User: The target is the molybdenum ABC transporter substrate-binding protein from Phytoactinopolyspora.

Target sequence: MTRMTRFTALAAAVAIALPLASCGGDADYCDTVQDVMDEYQGFGVDDPADSDGINELASSIEDIADAAPDDIESDWRVTADALRTLADMDDPEVLDPETQQQFEEAQPSFDNISQHVMDECDIDLA

Starting minibinder: SEEERAEKIIELMEDMIEKLKEKGNKLRALFFAAYIRKLVKNLGDDEEVAEVAREALEYVYKILNN

Co-folded model of the target and the binder:
């Protein structure tokens, strides 16, 4: 249902009129956000989420950051950086203070992004 | 010790779930899916960790796919 609904809505141009009509210069950004979030709905379910998979996700988040307006770009990059740190960890249950701080600092960025994409793109990440 | 590692991993997963209950969103859920999967990859067959991870991932994926 969800895949068919999104496919139909996204493929039908009319169904995506809201983001495109509301986000003139930001249309690439909003489309990129939606595509990444749709692609990664099942992240790690079928395969272990190890370094390669997490780095691929981080690269997709960096693609979003590259398209992002200046006022939210850094929050997307904080998210990608946290993912790359996670991907590089050999023993993730042993966090040094700087890594713990990085992951804690990423939490507000998740919230800022959620509010911003709702406001800018009418995308509900909540 | 392995018991101390298991306890740390369980505590981390419980903290992640508490954060999701307070301010859940799909991006936070996506990050926690990656984190929980990474945490359990290296621990082998600890039964308590596996059970907590299964419950935590079920909640995380419910939010991610909501």

Advisor: All structures and binding outcomes here are computed predictions, not measurements.

User: What does N25L+L39G+K41Y+N65Q do to the starting binder?

Advisor: It brings a large predicted loss. Leu25, in a binder loop, adds packing on the target's Phe110, Asp111 and Ala126, but Gly39 gives up leucine's contact with target Pro92. Glycine may also destabilize helix 2, the binder's main contact helix. Positions 41 and 65 contribute little before or after.

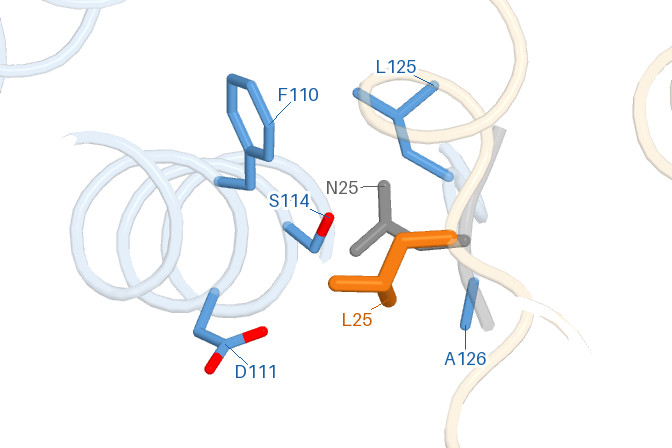
N25L beside target Phe110, Asp111 and Ser114, with the old side chain gray, the new one orange and target residues blue. Throughout, dashed lines are the polar contacts of just the one model drawn; the text follows the consensus of the predictions, so the two can differ.

User: And N25R+R28Y+Y61Q?

Advisor: Predicted binding is about unchanged. Tyr28 loses arginine's salt bridge to the target's Asp111 but still hydrogen-bonds there, while Arg25 forms a bridge instead. Gln61 replaces tyrosine's hold on target Phe43 with hydrogen bonds to nearby backbone. These exchanges may balance out.

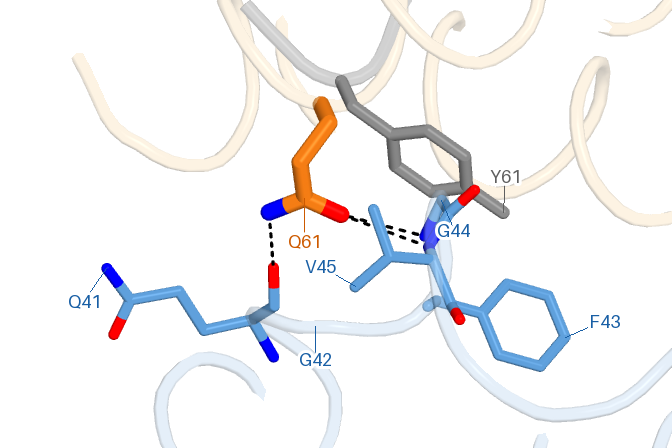
Y61Q with target residues Gln41 through Val45.

User: How does K8H+K26A+L30F+F32Y fare?

Advisor: It is a much poorer predicted binder. Ala26 keeps the backbone hydrogen bond to the target's Leu125, and His8 and Tyr32 add hydrogen bonds. Phe30, however, trades target Phe43 for Met37. Its ring may fit this hydrophobic patch less well than leucine, though no mutation is tested alone.

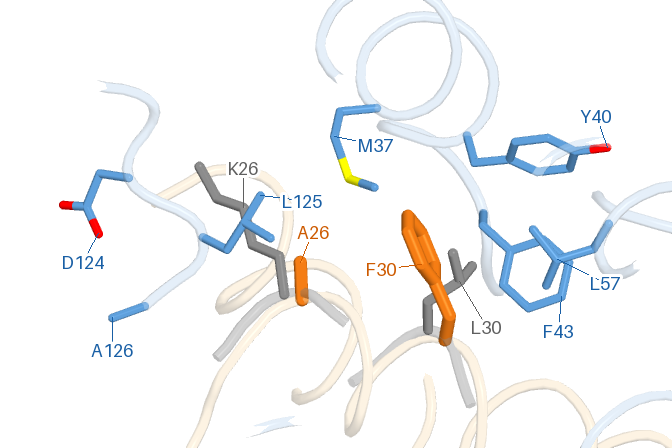
L30F and K26A near target Tyr40, Phe43, Leu57 and Leu125.

User: What about K26I+L27A+L30K+R37Y?

Advisor: Predicted binding is sharply reduced, and the binder shifts position. Ala27 leaves the target's Trp76, Thr79, Phe110 and Ile113, while Lys30 abandons its hydrophobic patch for Asp46. Ile26 and Tyr37 lose hydrogen bonds to target backbone. Removing both leucines plausibly unseats helix 2.

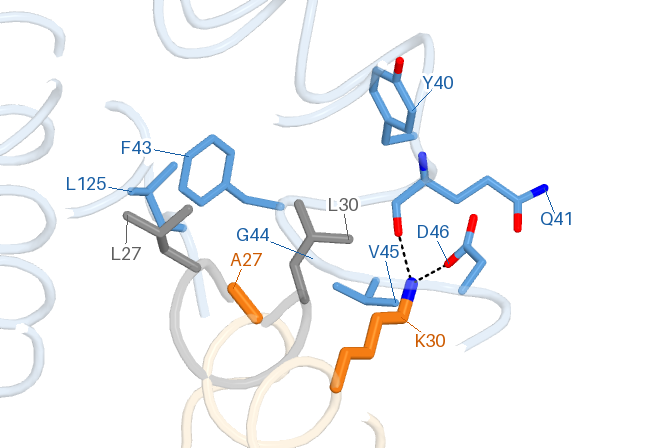
L27A and L30K near target Phe43, Val45 and Asp46.

User: What happens with K8R+L27G+K38L?

Advisor: The result is a large predicted loss. Gly27 has no side chain to fill leucine's place and only grazes the target. Leu38 still packs on the target's Leu86 but cannot make lysine's hydrogen bonds to Ser51 and the backbone of Ala87 and Met89. Either could be costly; Arg8 makes little contact.

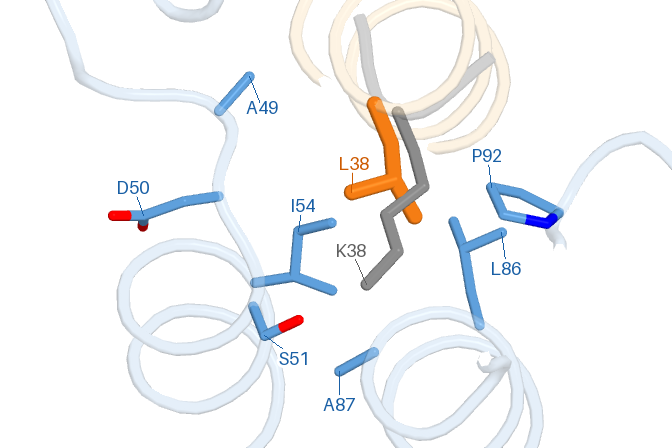
K38L among target Ser51, Ile54, Leu86 and Pro92.

User: Does R5M+R37T+L39Y change anything?

Advisor: Predicted binding stays about level. Met5 exchanges a salt bridge with the target's Glu93 for packing on Leu95, and Thr37 loses the hydrogen bond to Gly44. Tyr39 packs on target Val94 and hydrogen-bonds to Gln100, perhaps compensating. The starting design remains the best so far.

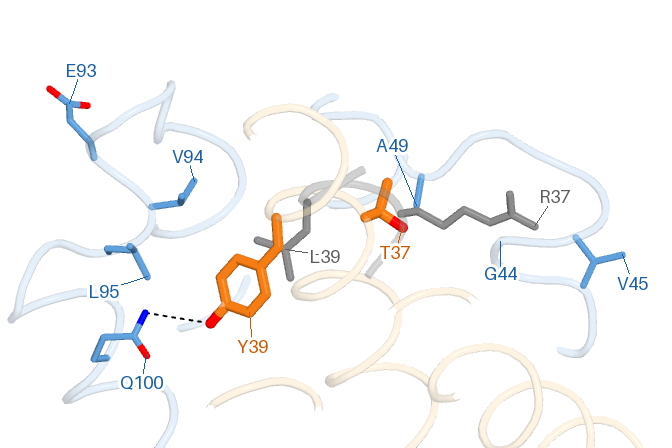
R37T and L39Y near target Ala49, Val94 and Gln100.

User: How about D15S+F31W+Y61G?

Advisor: This candidate is a poorer predicted binder. The larger Trp31 reaches the target's Leu86 but loses Phe110. Gly61 gives up tyrosine's contacts with target Phe43, scarcely meets Val45 and may loosen helix 3. Position 15 stays clear of the target.

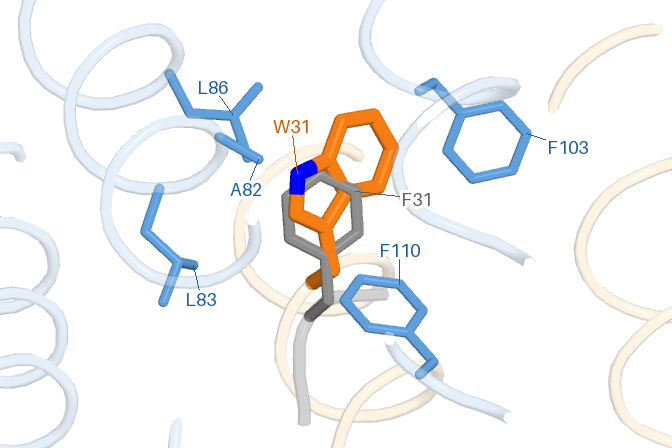
F31W among target Leu83, Leu86, Phe103 and Phe110.

User: What comes of K19R+L27V+L43F?

Advisor: Predicted binding is improved, making this the best design so far. Arg19 preserves the salt bridge to the target's Glu104, and the smaller Val27 still packs on Phe110 and Ile113. The binder's new Phe43 reaches target Asp91, Val94 and Leu95, where leucine had no lasting contact. That packing may help, but the three mutations share the credit and all carry forward.

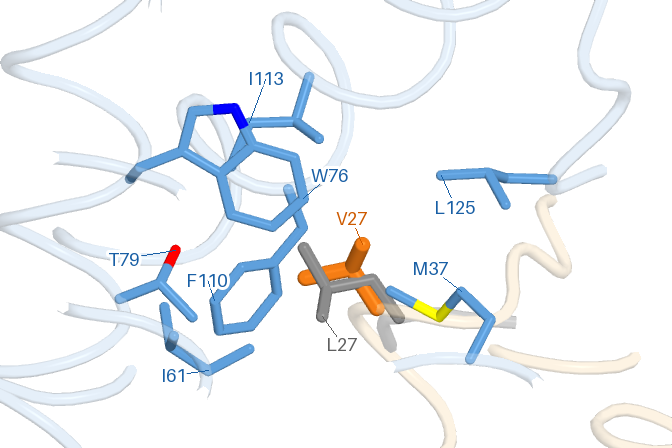
L27V beside target Trp76, Phe110 and Ile113.

User: On that new background, what does R28M+K38R+N65Q do?

Advisor: It leaves predicted binding essentially unchanged. Met28 keeps packing on the target's Phe110 while losing the polar bonds to Gln107 and Asp111, so those bonds seem dispensable. Arg38, like lysine, donates hydrogen bonds to target backbone, here at Leu86 and Met89. Gln65 still bonds to target Gln41.

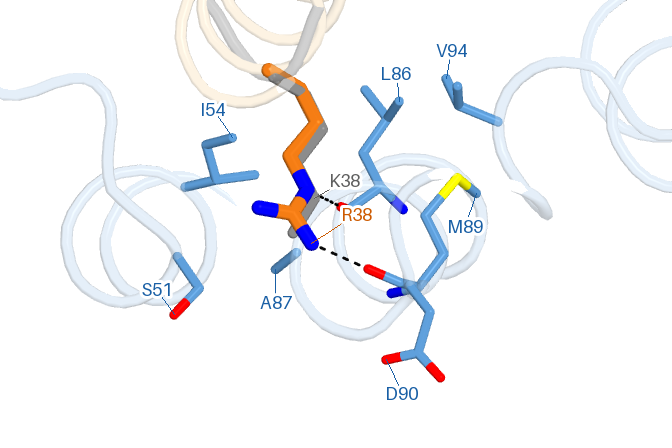
K38R beside target Leu86, Ala87 and Met89.

User: And R5E+F31I+N66Q?

Advisor: That gives a predicted loss. Ile31 trades the target's Ala82 for Thr79, and its branched side chain may fill the site less well than a flat ring. Glu5 still packs on target Leu95 but brings negative charge toward an acidic surface. Gln66 adds a hydrogen bond to target Ala126.

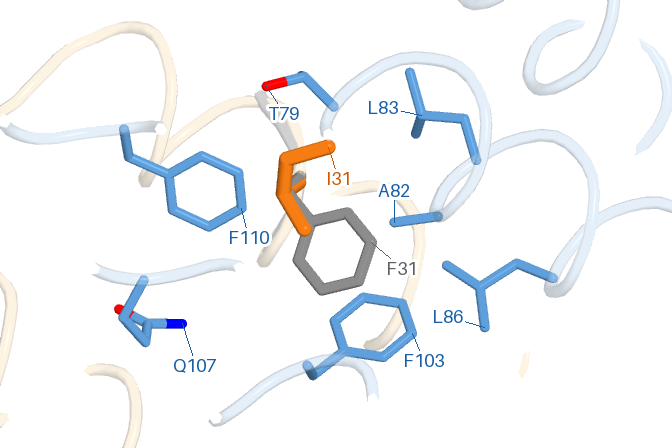
F31I among target Thr79, Ala82, Phe103 and Phe110.

User: How does L12I+A33S+N42A+Y61R turn out?

Advisor: It is a better predicted binder and becomes the best design so far, with all four mutations kept. Arg61 retains tyrosine's packing on the target's Val45 and adds a salt bridge to Asp46. Ser33 adds a hydrogen bond to the backbone of target Phe43, while positions 12 and 42 keep similar contacts. The new polar bonds are a plausible cause, though neither is isolated.

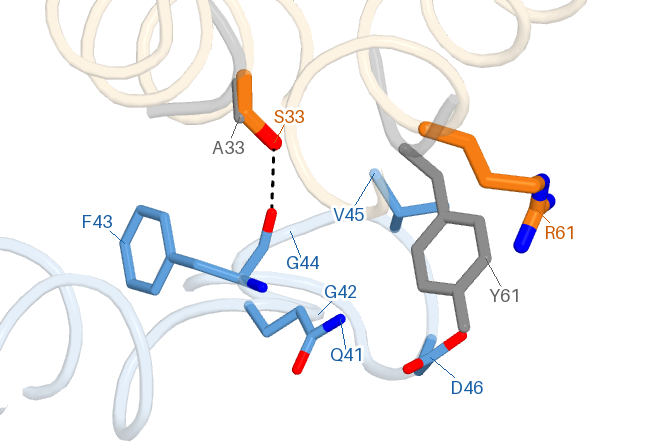
Y61R and A33S near target Phe43, Val45 and Asp46.

User: What follows from R28Q+Y35L+A56L?

Advisor: Predicted binding is reduced. Gln28 loses the salt bridge to the target's Asp111, but so did the tolerated methionine. Leu35 meets the same target residues as tyrosine, Leu86 and Phe103, perhaps covering them less fully. Leu56 is off the interface, so the contacts leave the cause uncertain.

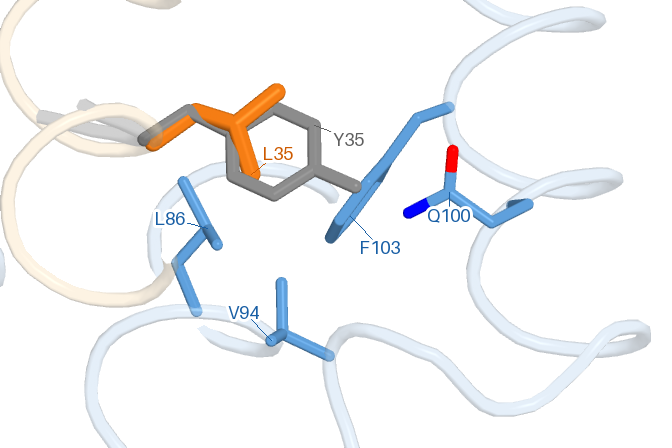
Y35L beside target Leu86 and Phe103.

User: What about L30F+K38P+V60D+L64R?

Advisor: The predicted loss is large. Pro38 forfeits all of lysine's hydrogen bonds and packing, and probably distorts helix 2. Phe30 moves off the target's Met37 and Tyr40, Asp60 loses Val45, and Arg64 shifts from Gln41 to Gly44.

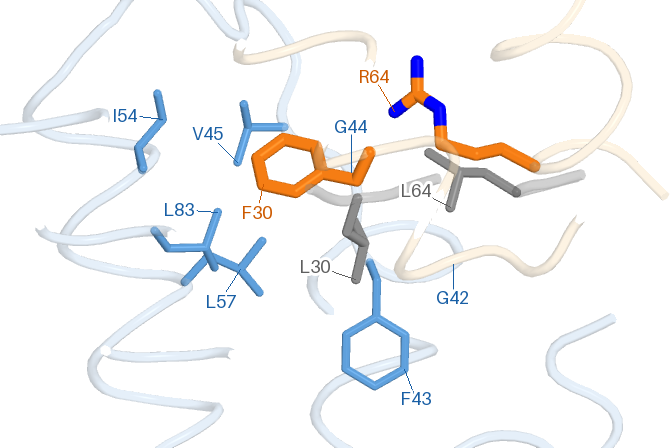
L30F and L64R near target Phe43, Gly44 and Leu57.

User: And I9L+I12Q+L39F?

Advisor: Predicted binding is greatly reduced. Phe39 moves from the target's Val94 to Leu86, Met89 and Pro92, while positions 9 and 12 lose only faint contacts. These changes hardly explain the drop; a polar Gln12 might disturb the binder's own packing.

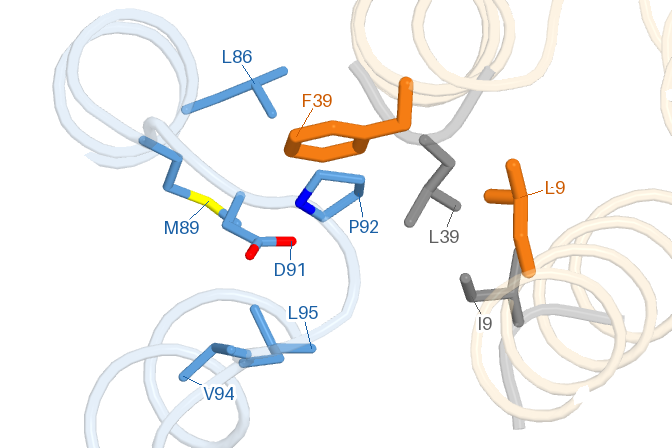
L39F and I9L near target Leu86, Pro92, Val94 and Leu95.

User: How does F32Y+L39A+L64D+N65H compare?

Advisor: It is a poorer predicted binder. Ala39 no longer reaches the target's Val94, and His65 loses asparagine's hydrogen bond to Gln41. New hydrogen bonds from Tyr32 to target Gln107 and from Asp64 to Gly42 apparently do not compensate.

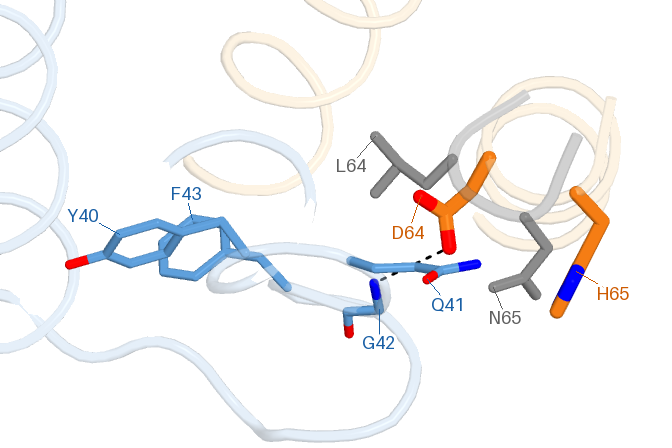
L64D and N65H beside target Gln41 and Gly42.

User: What does N25K+R28Q+S33N+Y35L give?

Advisor: A large predicted loss. Lys25 gains a salt bridge to the target's Asp111 but drops the hydrogen bond to Phe110's backbone, and Asn33 loses serine's bond to target Phe43. R28Q and Y35L already appeared together in a milder loss, so the other two mutations may deepen it.

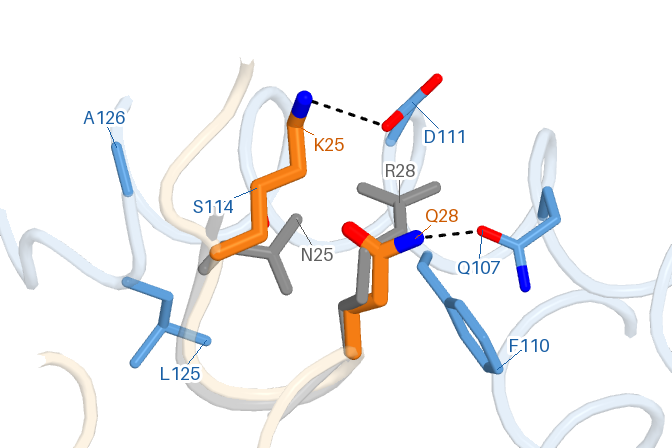
N25K and R28Q near target Gln107, Phe110 and Asp111.

User: And K23R+R28M+A42Y+L64E?

Advisor: Predicted binding holds roughly steady. Arg23 maintains lysine's salt bridge to the target's Asp111, and Met28 again keeps only its packing on Phe110. Tyr42 extends to target Asp90, and Glu64 trades packing on Gln41 for a hydrogen bond to Gly42. These positions appear adaptable.

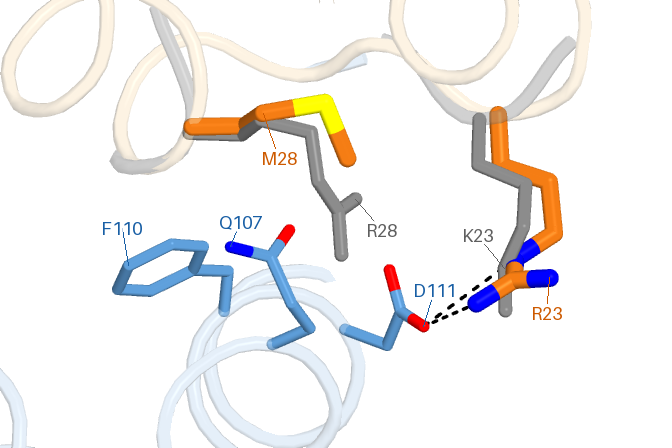
R28M and K23R beside target Gln107, Phe110 and Asp111.

User: What happens with I12Q+N25Q+F31M?

Advisor: This is a far poorer predicted binder. Gln25 preserves asparagine's contacts, but flexible Met31 loses the target's Leu86 and Phe103, suggesting that the ring matters. Gln12 makes almost no contact, yet it appeared in another large loss and may share the blame.

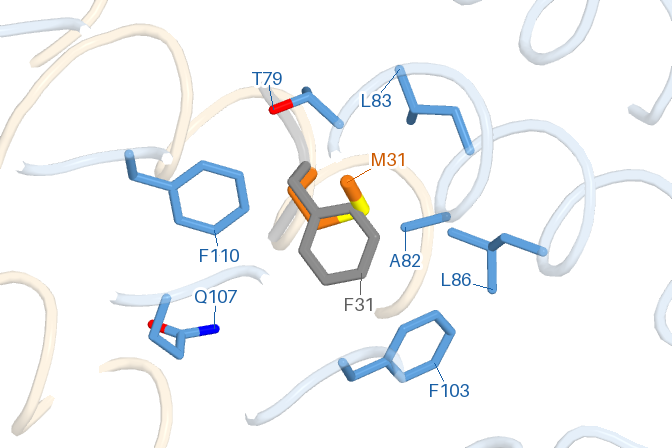
F31M among target Leu83, Leu86, Phe103 and Phe110.

User: How about K26D+F31V+L57K+L64F?

Advisor: Predicted binding is reduced. The smaller Val31 loses the target's Ala82 and Leu86, a likely contributor. Asp26 keeps the backbone bond to target Leu125, Phe64 still packs on Gln41, and Lys57 picks up Val45.

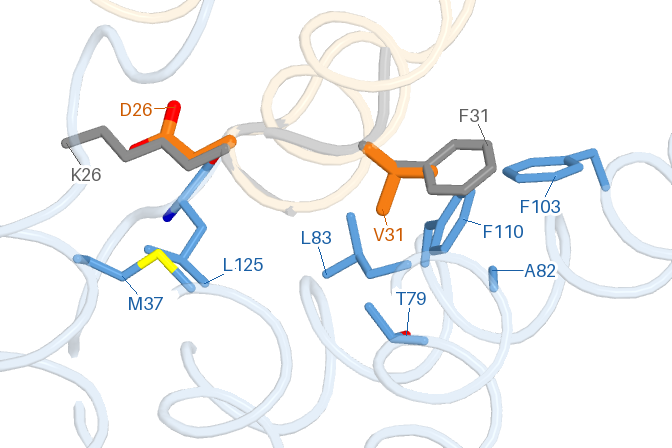
F31V and K26D near target Leu83, Phe103, Phe110 and Leu125.

User: Which design is best overall, and what does this target want?

Advisor: The best combines K19R+L27V+L43F with L12I+A33S+N42A+Y61R. It is a far better predicted binder than the start, with a confidently modelled interface.

Final sequence: SEEERAEKIIEIMEDMIERLKEKGNKVRALFFSAYIRKLVKAFGDDEEVAEVAREALEYVRKILNN

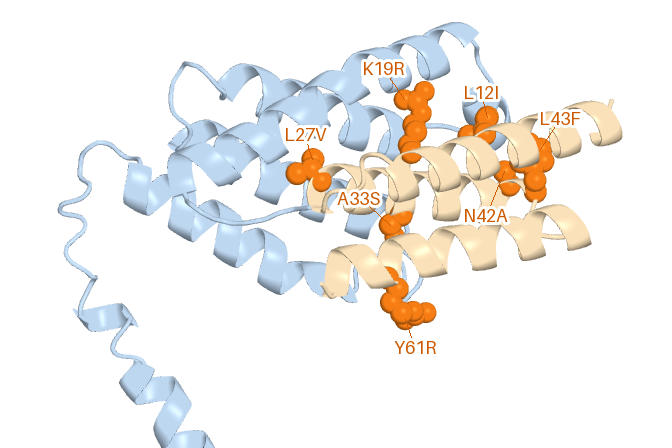
The final complex, with the target pale blue, the binder pale orange and side chains that differ from the start as orange spheres.

The predictions favor a hydrophobic face on binder helix 2, although grouped mutations make each position's role an inference. Phe31 sits against the target's Leu83, Leu86, Phe103 and Phe110, and Leu30 against Met37, Tyr40, Phe43 and Leu57. Every candidate replacing either brings a predicted loss. Binder position 27 suits valine or leucine, 35 tyrosine, and 39 leucine or tyrosine.

Around that face, the predictions favor hydrogen-bond donors and positive charge: Lys38 or Arg38 for the target backbone around Leu86 and Met89, Ser33 for the backbone of target Phe43, and basic residues at binder positions 19, 23 and 61 for target Glu104, Asp111 and Asp46. Binder position 28 accepts arginine, methionine or tyrosine, all packing on target Phe110.

They disfavor glycine or proline in the contact helices, alanine at binder positions 27 or 39, lysine at 30 and glutamine at 12. Extra polar bonds seem unable to make up for disrupted hydrophobic packing.